# Recognition of a Bacillaceae DNA binding protein by an antibody Fv

The target is a DNA binding protein from Bacillaceae: MLCQRFIKDVPSYGKNSVPIGPYREVNGFPVKVKPGAQEKHIPNTPNYKQEIANGKNKSIFYGDNKTAQELLDKFAGRGATVTKNKERVDFGEPIGNYYDTVTGQYIETNRGMVHYGKDGAHIVPEKPSE

The starting design is an antibody Fv: VH: QVQLQESGPGLVKPSETLSLTCTVSGFSISRSDWHWVRQAPGKGLEWLGVIFKKGVTYYNTPFTSRLTISVDTSKNQFSLKLSSVTAADTAVYYCARLADNSLSHWGQGTLVTVSS VL: EIVLTQSPDFQSVTPKEKVTITCRASQSVKKNLHWYQQKPDQSPKLLIKHATELQSGIPSRFSGSGSGTDFTLTINSLEAEDAATYYCQQTNNYLFTFGQGTKLEIK

Structure prediction before any mutation:
Amino acid sequence: MLCQRFIKDVPSYGKNSVPIGPYREVNGFPVKVKPGAQEKHIPNTPNYKQEIANGKNKSIFYGDNKTAQELLDKFAGRGATVTKNKERVDFGEPIGNYYDTVTGQYIETNRGMVHYGKDGAHIVPEKPSE
Amino acid sequence: QVQLQESGPGLVKPSETLSLTCTVSGFSISRSDWHWVRQAPGKGLEWLGVIFKKGVTYYNTPFTSRLTISVDTSKNQFSLKLSSVTAADTAVYYCARLADNSLSHWGQGTLVTVSS
Amino acid sequence: EIVLTQSPDFQSVTPKEKVTITCRASQSVKKNLHWYQQKPDQSPKLLIKHATELQSGIPSRFSGSGSGTDFTLTINSLEAEDAATYYCQQTNNYLFTFGQGTKLEIK
């Protein structure tokens, strides 16, 4: 069952395009980029570099925290609920390179999993639909 | 049919900014990831950085503070700026396109000499 | 950073011989290793992608093998135009790295 919600409210933004509140919610979770979590998928950040140093392969998100917030503002709550805190979203345009752990290849995708938490949300590029 | 061509000054004074442009033909710059690679005389290849679709950049660690890669979609070009250069930055500079997770297309290269 | 170590650094070879060049990665890069040829005063040219896949337009005497950390480029029956420097490169993450290069010269 797809959860369809019209996204009408946009939070006020502070410096660097980080929302300052009040936040809209999806399933009780704030629709705000979680500090640091998105950056694990953004090259040229300390968090991404730490993931690489730990030997992890991370899908690549196209953009910065501002880009992620704009996508969350527009699309959060409009995808398919996977669990109470995970939502699969088709963003209608390429949002990154999915790392396929089976093949070891990066694959461009329009699709992401939104991970919700009490401290915010982040977008992880997901395997493109067949 | 994709072609890349580097352009810019061949001589740059120490402490100044090295600035190069790569002109892309036969392919829309907004549809790929674009890389800069350099090669000091007699030395190996050194990857400098990438600009992804949507303008996200990632730079090799030694260059994080000095390197800027940018794109001009209206001219189908992407650019490199390397600030505070020294003689160690003398190299042939290549632009390259990532396709199928490999650098399949390269420019001809341009020598930049850093000298007084 | 994933360090790629090539061997040998330099090799003088006779035409028609079989030549092997190795590349060892400091951690697994799976199949995300590529080989480039660079002739004097030319830009690099992609030979082999994904460890084993011959790039379009490259002669069949070139082949690649390996996965994980140990990789080999083979030139089966060397020709004079193969005198060049050969580089491996990994793209297992976007902090791309190259091997130091292997220079082949013709005896």

All structures and outcomes here are computed predictions, and none comes from experiment. Numbering runs sequentially along each chain. Binder residues are marked heavy or light, and all others belong to the target.

The starting design rests mainly on CDR-H2 and CDR-L3. In CDR-H2, heavy Phe52 lies against Pro43 and Ile60, while heavy Lys53 and heavy Lys54 touch Tyr62 and form salt bridges with Glu108 and Glu93, respectively. In CDR-L3, light Asn93 meets Ile52, and light Tyr94 meets Ile60 and Tyr106. CDR-L1 adds hydrogen bonds to Tyr99 and the Gly104 backbone. Each round modifies the best design so far, called the template.

1. Following heavy Tyr58→Leu in CDR-H2, the target is predicted to be bound better than by the starting design. Tyrosine spans Pro43, Asn44, Tyr48 and Lys49, whereas leucine keeps only Pro43 and Tyr48, whose rings may suit a compact nonpolar neighbor. Elsewhere, heavy Asn101 gains a hydrogen bond to the Tyr106 backbone. This variant becomes the template.

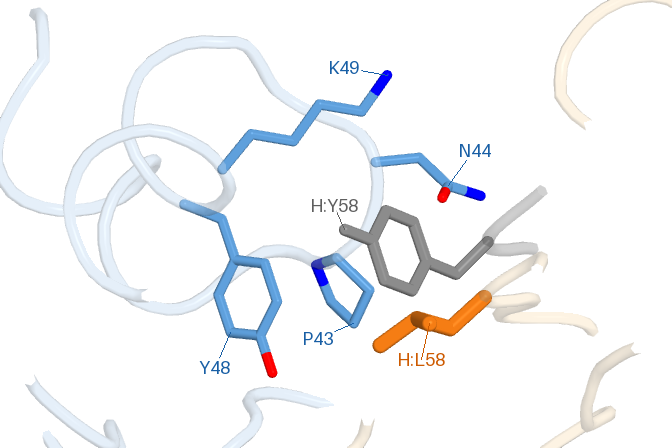
Heavy Tyr58→Leu, with the old side chain gray, the new one orange, and target Pro43, Asn44, Tyr48 and Lys49 blue. In every panel, a dashed line is a polar contact in that particular model; the description keeps to bonds found in a majority of the models.

2. Predicted affinity for the variant with heavy Val56→Tyr and heavy Tyr59→His, both in CDR-H2, goes down. The new tyrosine retains valine's contacts with Tyr62 and Gly63 but loses Pro43. Histidine preserves the main-chain hydrogen bond to Asn44, which makes the added ring the likelier cause, though the pair leaves this open. The template stands.

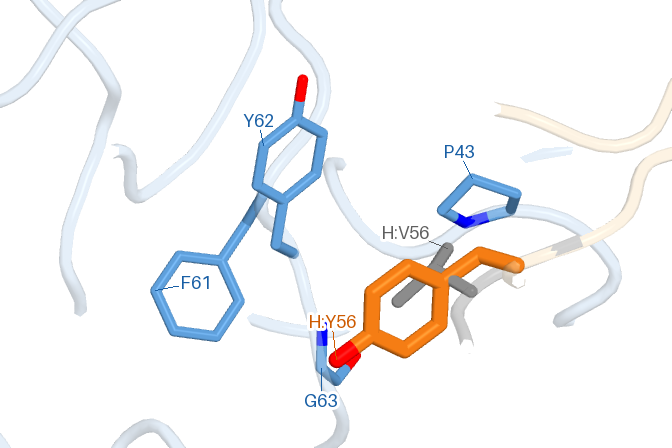
Heavy Val56→Tyr beside target Pro43, Tyr62 and Gly63.

3. When heavy Val56→Thr and light Asn92→Phe enter the binder, modelled affinity rises. Threonine is about the size of valine and still touches Pro43 and Tyr62, but its hydroxyl adds a hydrogen bond to the Gly63 backbone. In CDR-L3, phenylalanine keeps the main-chain bonds to Asn57 and Tyr99 and settles against Gly104. Either replacement could contribute, and both are carried forward.

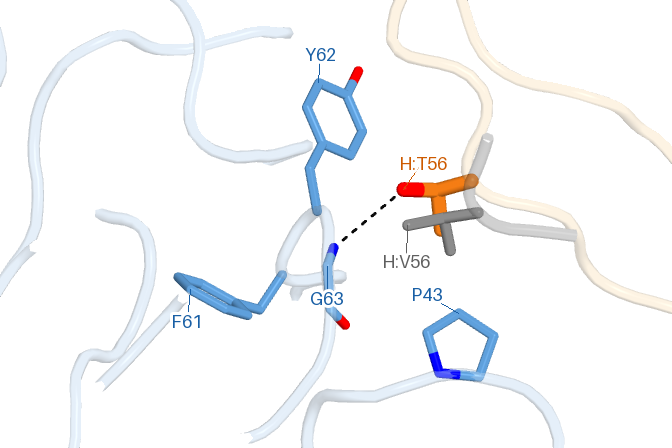
Heavy Val56→Thr beside target Pro43, Tyr62 and Gly63.

4. The variant with light Asn93→Asp and light Tyr94→Phe is computed to bind far less favorably than the template. The asparagine only grazes Asn57 and Tyr106, while the tyrosine rests on Ile60 and Tyr106. The pair adds a charge and removes a hydroxyl, but no reliable complex emerges to show which matters. Neither is kept.

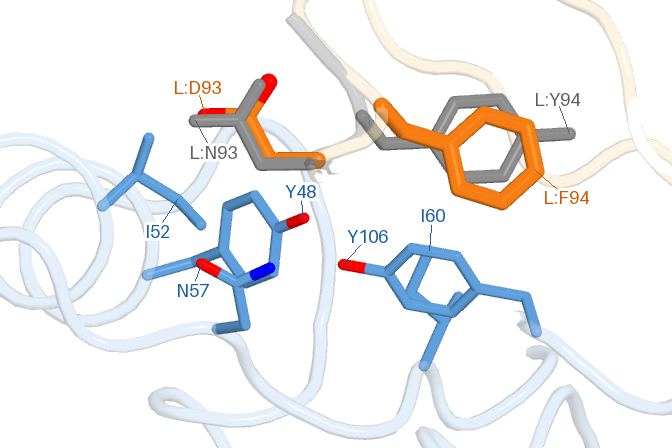
Light Asn93→Asp and light Tyr94→Phe with target Asn57, Ile60 and Tyr106.

5. Carrying heavy Asn101→Asp and light Asn93→Leu, the binder is expected to be much weaker. In the template's CDR-H3, heavy Asn101 hydrogen bonds to the Tyr106 backbone. Aspartate lacks its amide donor, and leucine removes a polar group near Asn57. Either could hurt, but the variant cannot be placed with confidence. The template is unchanged.

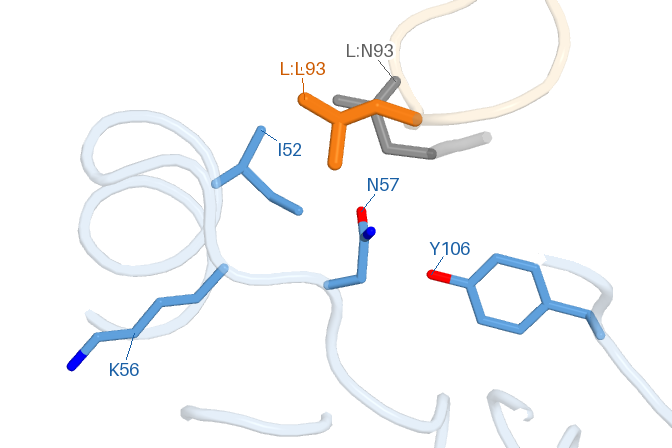
Light Asn93→Leu with target Ile52, Lys56, Asn57 and Tyr106.

6. Consider light Phe92→Leu: computed affinity is about level with the template's. Leucine keeps the main-chain bond to Tyr99 but gives up the bond to Asn57 and the contact with Gly104. An aromatic ring therefore seems dispensable here, although the template retains phenylalanine.

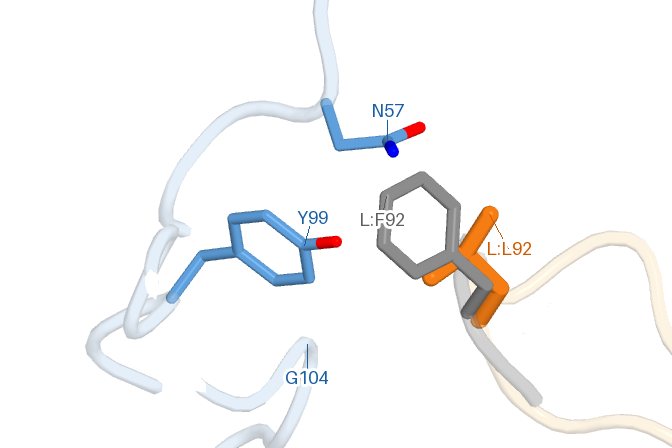
Light Phe92→Leu with target Asn57, Tyr99 and Gly104.

7. Following heavy Thr56→Gly, the target is predicted to be bound less well. Threonine's contacts with Pro43 and Tyr62 and its bond to Gly63 disappear, and glycine makes no lasting contact in return. Removing the side chain may also loosen the loop. Threonine stays.

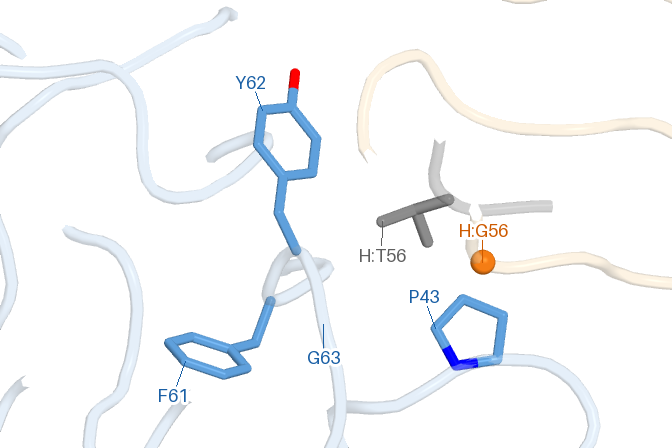
Heavy Thr56→Gly beside target Pro43, Tyr62 and Gly63.

8. Predicted affinity for the heavy Thr56→Tyr variant drops sharply. Tyrosine touches Tyr62 and Gly63 and bonds to the Tyr62 backbone, but forfeits the Pro43 contact and the Gly63 bond. Nearby, heavy Leu58 leaves Tyr48 and heavy Tyr59 releases Asn44, suggesting that the ring displaces the loop. The replacement is discarded.

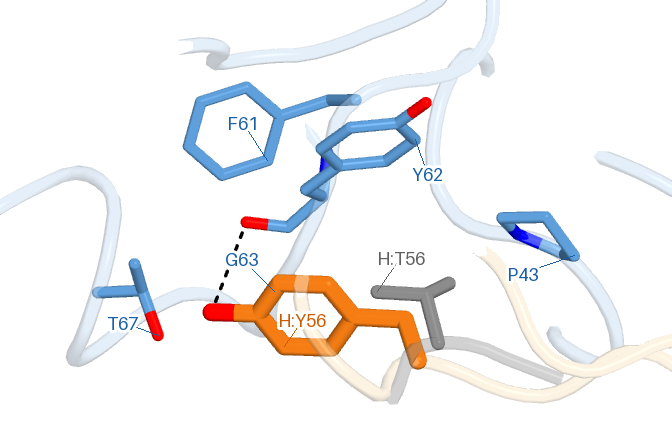
Heavy Thr56→Tyr beside target Pro43, Tyr62, Gly63 and Thr67.

9. When heavy Leu98→Thr and light Asn93→Gln are introduced, modelled affinity rises. Glutamine, one methylene longer, turns a glancing contact with Asn57 into a hydrogen bond. Heavy position 98, in CDR-H3, has no persistent target contact with either side chain, though it could act indirectly. Contacts with Tyr48 and Asn44 made by heavy Leu58 and heavy Tyr59 lapse here too, so neither appears essential. Both replacements join the template.

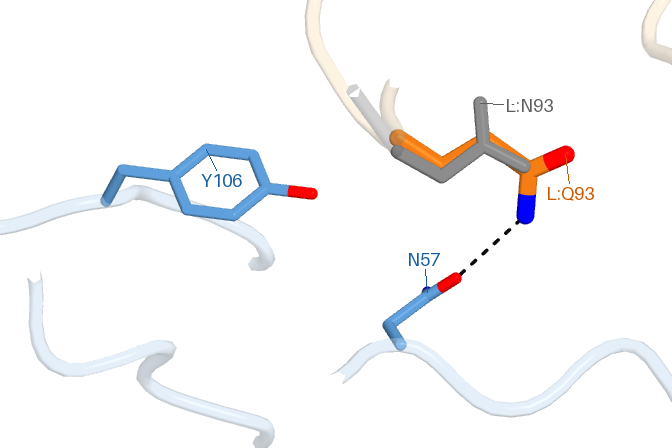
Light Asn93→Gln with target Asn57 and Tyr106.

10. In complex with the target, the light Gln93→Val variant is predicted to bind far less favorably. Valine still touches Asn57, but its short, nonpolar side chain cannot reproduce the hydrogen bond. This single replacement supports the inference that Asn57 favors a polar partner with sufficient reach. Glutamine stays.

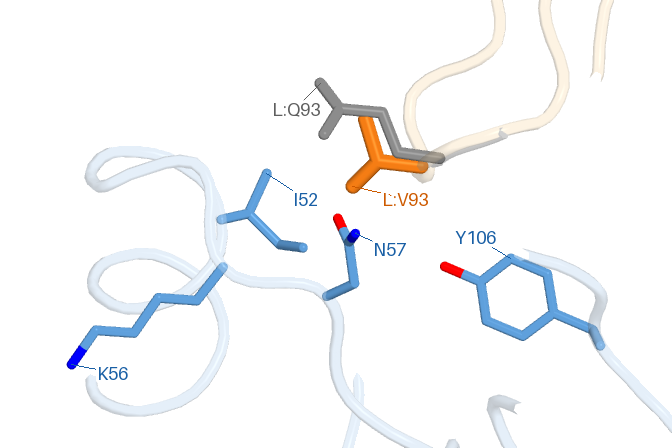
Light Gln93→Val with target Ile52, Lys56, Asn57 and Tyr106.

11. Carrying heavy Thr57→Asn in CDR-H2, the binder is expected to be about as strong as the template. Both residues hydrogen bond to Asn44 through main chain and side chain, so an amide apparently serves as well as a hydroxyl. The template keeps threonine.

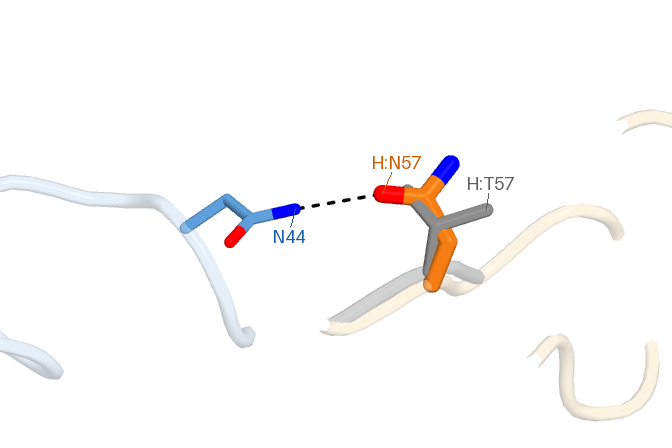
Heavy Thr57→Asn beside target Asn44.

12. Consider heavy Phe52→Trp with heavy Thr56→Trp: computed affinity is greatly lowered. Heavy Trp52 adds Pro43 to the existing Ile60 and Tyr62 contacts. Heavy Trp56 spreads over Tyr62, Gly63 and Asp64, but loses Pro43 and the Gly63 hydrogen bond. Two bulky rings may crowd this surface, as tyrosine seems to at heavy position 56. Neither is adopted.

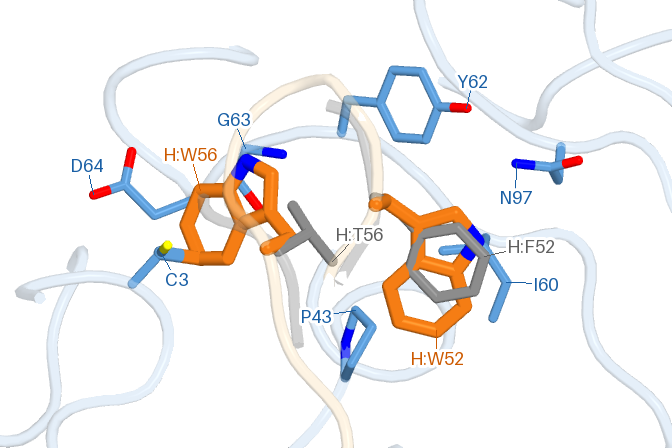
Heavy Phe52→Trp and heavy Thr56→Trp with target Pro43, Ile60, Tyr62, Gly63 and Asp64.

13. Following heavy Phe52→Leu and light Tyr94→Leu, the target is predicted to be bound far less well. Both original rings meet Ile60, the heavy one also touching Tyr62 and the light one Tyr106. Leucines may cover this patch poorly, but no dependable arrangement is found to test the idea. The template stands.

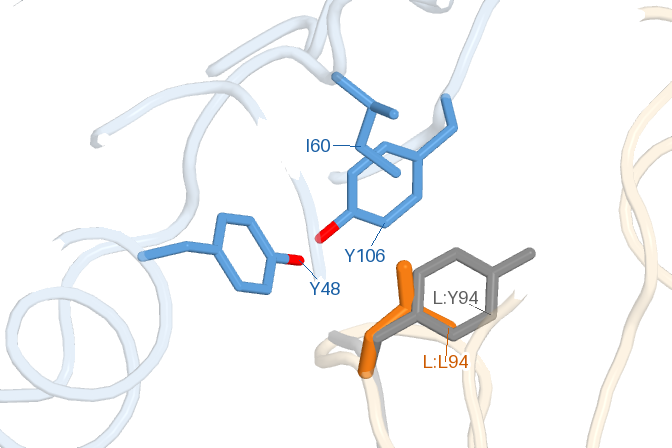
Light Tyr94→Leu with target Tyr48, Ile60 and Tyr106.

14. Predicted affinity for the light Tyr94→Ile variant falls steeply. Isoleucine still touches Tyr106 but loses both Ile60 and the main-chain bond to Tyr106. That bond also disappears in round 6 with little consequence, so the lost ring and its reach to Ile60 are the more plausible cause. Tyrosine stays.

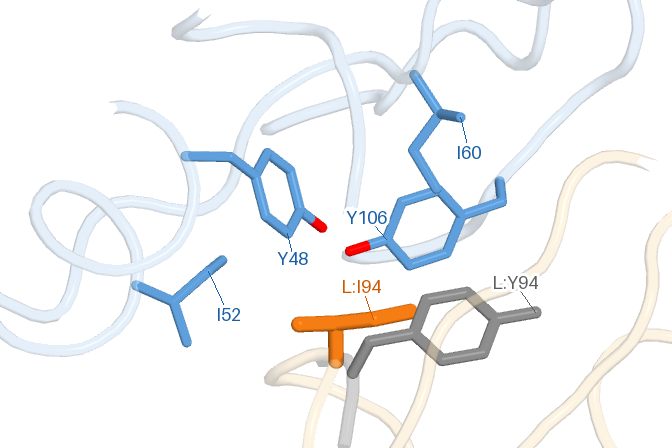
Light Tyr94→Ile with target Tyr48, Ile52, Ile60 and Tyr106.

15. When heavy Phe52→Val and light Tyr94→Ser are combined, modelled affinity falls far below the template's. Valine keeps only Tyr62, and serine exchanges tyrosine's contacts for a hydrogen bond to Tyr48. Neither reaches Ile60, and the new bond apparently cannot repay the lost nonpolar contact. Both are set aside.

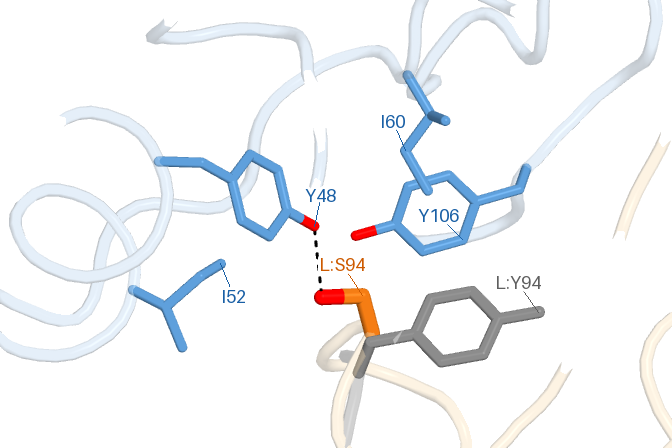
Light Tyr94→Ser with target Tyr48, Ile52, Ile60 and Tyr106.

16. The heavy Leu58→Ile variant is predicted to bind less favorably than the template. Isoleucine keeps Pro43 and adds Ile60, yet heavy Lys53 loses Tyr62 and Pro94, and heavy Thr56 loses its bond to Gly63. Branching closer to the backbone may shift CDR-H2 at these neighbors' expense. Leucine stays.

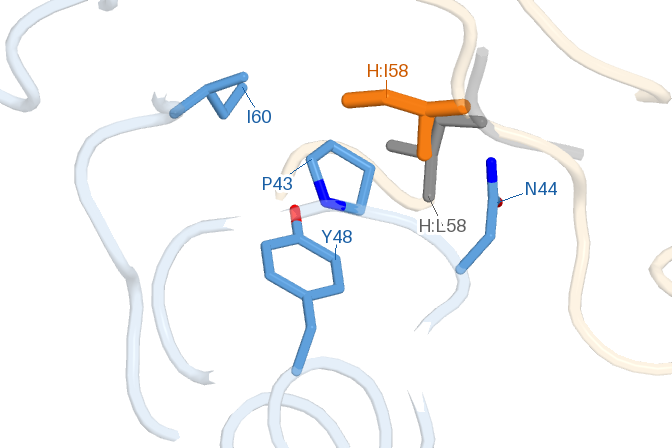
Heavy Leu58→Ile with target Pro43, Asn44, Tyr48 and Ile60.

17. Carrying heavy Asn101→Ile and light Tyr94→Phe, the binder is expected to be much weaker. Both template residues touch Tyr106 and hydrogen bond with it, the tyrosine through its main chain. The replacements remove an amide and a hydroxyl, but the complex is too uncertain for contacts to explain the loss. The template is retained.

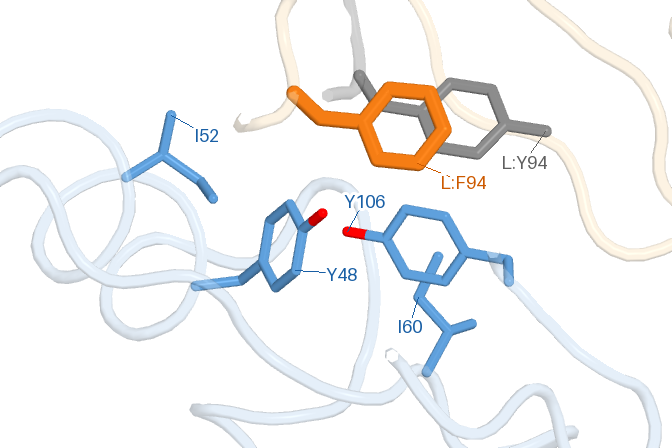
Light Tyr94→Phe with target Tyr48, Ile52, Ile60 and Tyr106.

The best design is the template from round 9, carrying heavy Val56→Thr, heavy Tyr58→Leu, heavy Leu98→Thr, light Asn92→Phe and light Asn93→Gln. It is predicted to bind far better than the starting design, and its interface is modelled with confidence.

Its sequence is: VH: QVQLQESGPGLVKPSETLSLTCTVSGFSISRSDWHWVRQAPGKGLEWLGVIFKKGTTLYNTPFTSRLTISVDTSKNQFSLKLSSVTAADTAVYYCARTADNSLSHWGQGTLVTVSS VL: EIVLTQSPDFQSVTPKEKVTITCRASQSVKKNLHWYQQKPDQSPKLLIKHATELQSGIPSRFSGSGSGTDFTLTINSLEAEDAATYYCQQTFQYLFTFGQGTKLEIK

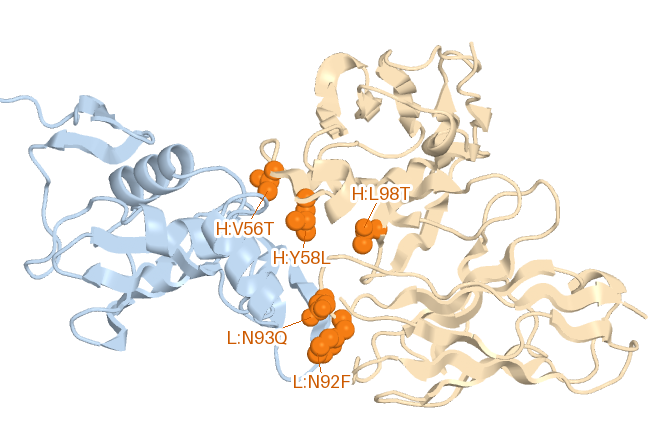
The whole final complex, with the target pale blue, the binder pale orange, and side chains that differ from the start as orange spheres.

Against this target, the predictions favor aromatic cover for Ile60, Tyr62 and Tyr106, supplied by heavy Phe52 and light Tyr94. Around these rings they favor neutral polar side chains of suitable length: heavy Thr56 for the Gly63 backbone, light Gln93 for Asn57 and, less certainly, heavy Asn101 for the Tyr106 backbone. Leucine is preferred at heavy position 58, against Pro43. Light position 92 accepts phenylalanine or leucine, and heavy position 57 threonine or asparagine. The salt bridges of heavy Lys53 and heavy Lys54 persist, but their worth is untested.

The predictions argue against glycine or large rings at heavy position 56, isoleucine at heavy position 58, nonpolar residues at light position 93, and removal of the ring at light position 94. Even phenylalanine there is suspect, though it is tried only alongside other replacements. Throughout, fitting the local surface appears to matter more than touching more of it.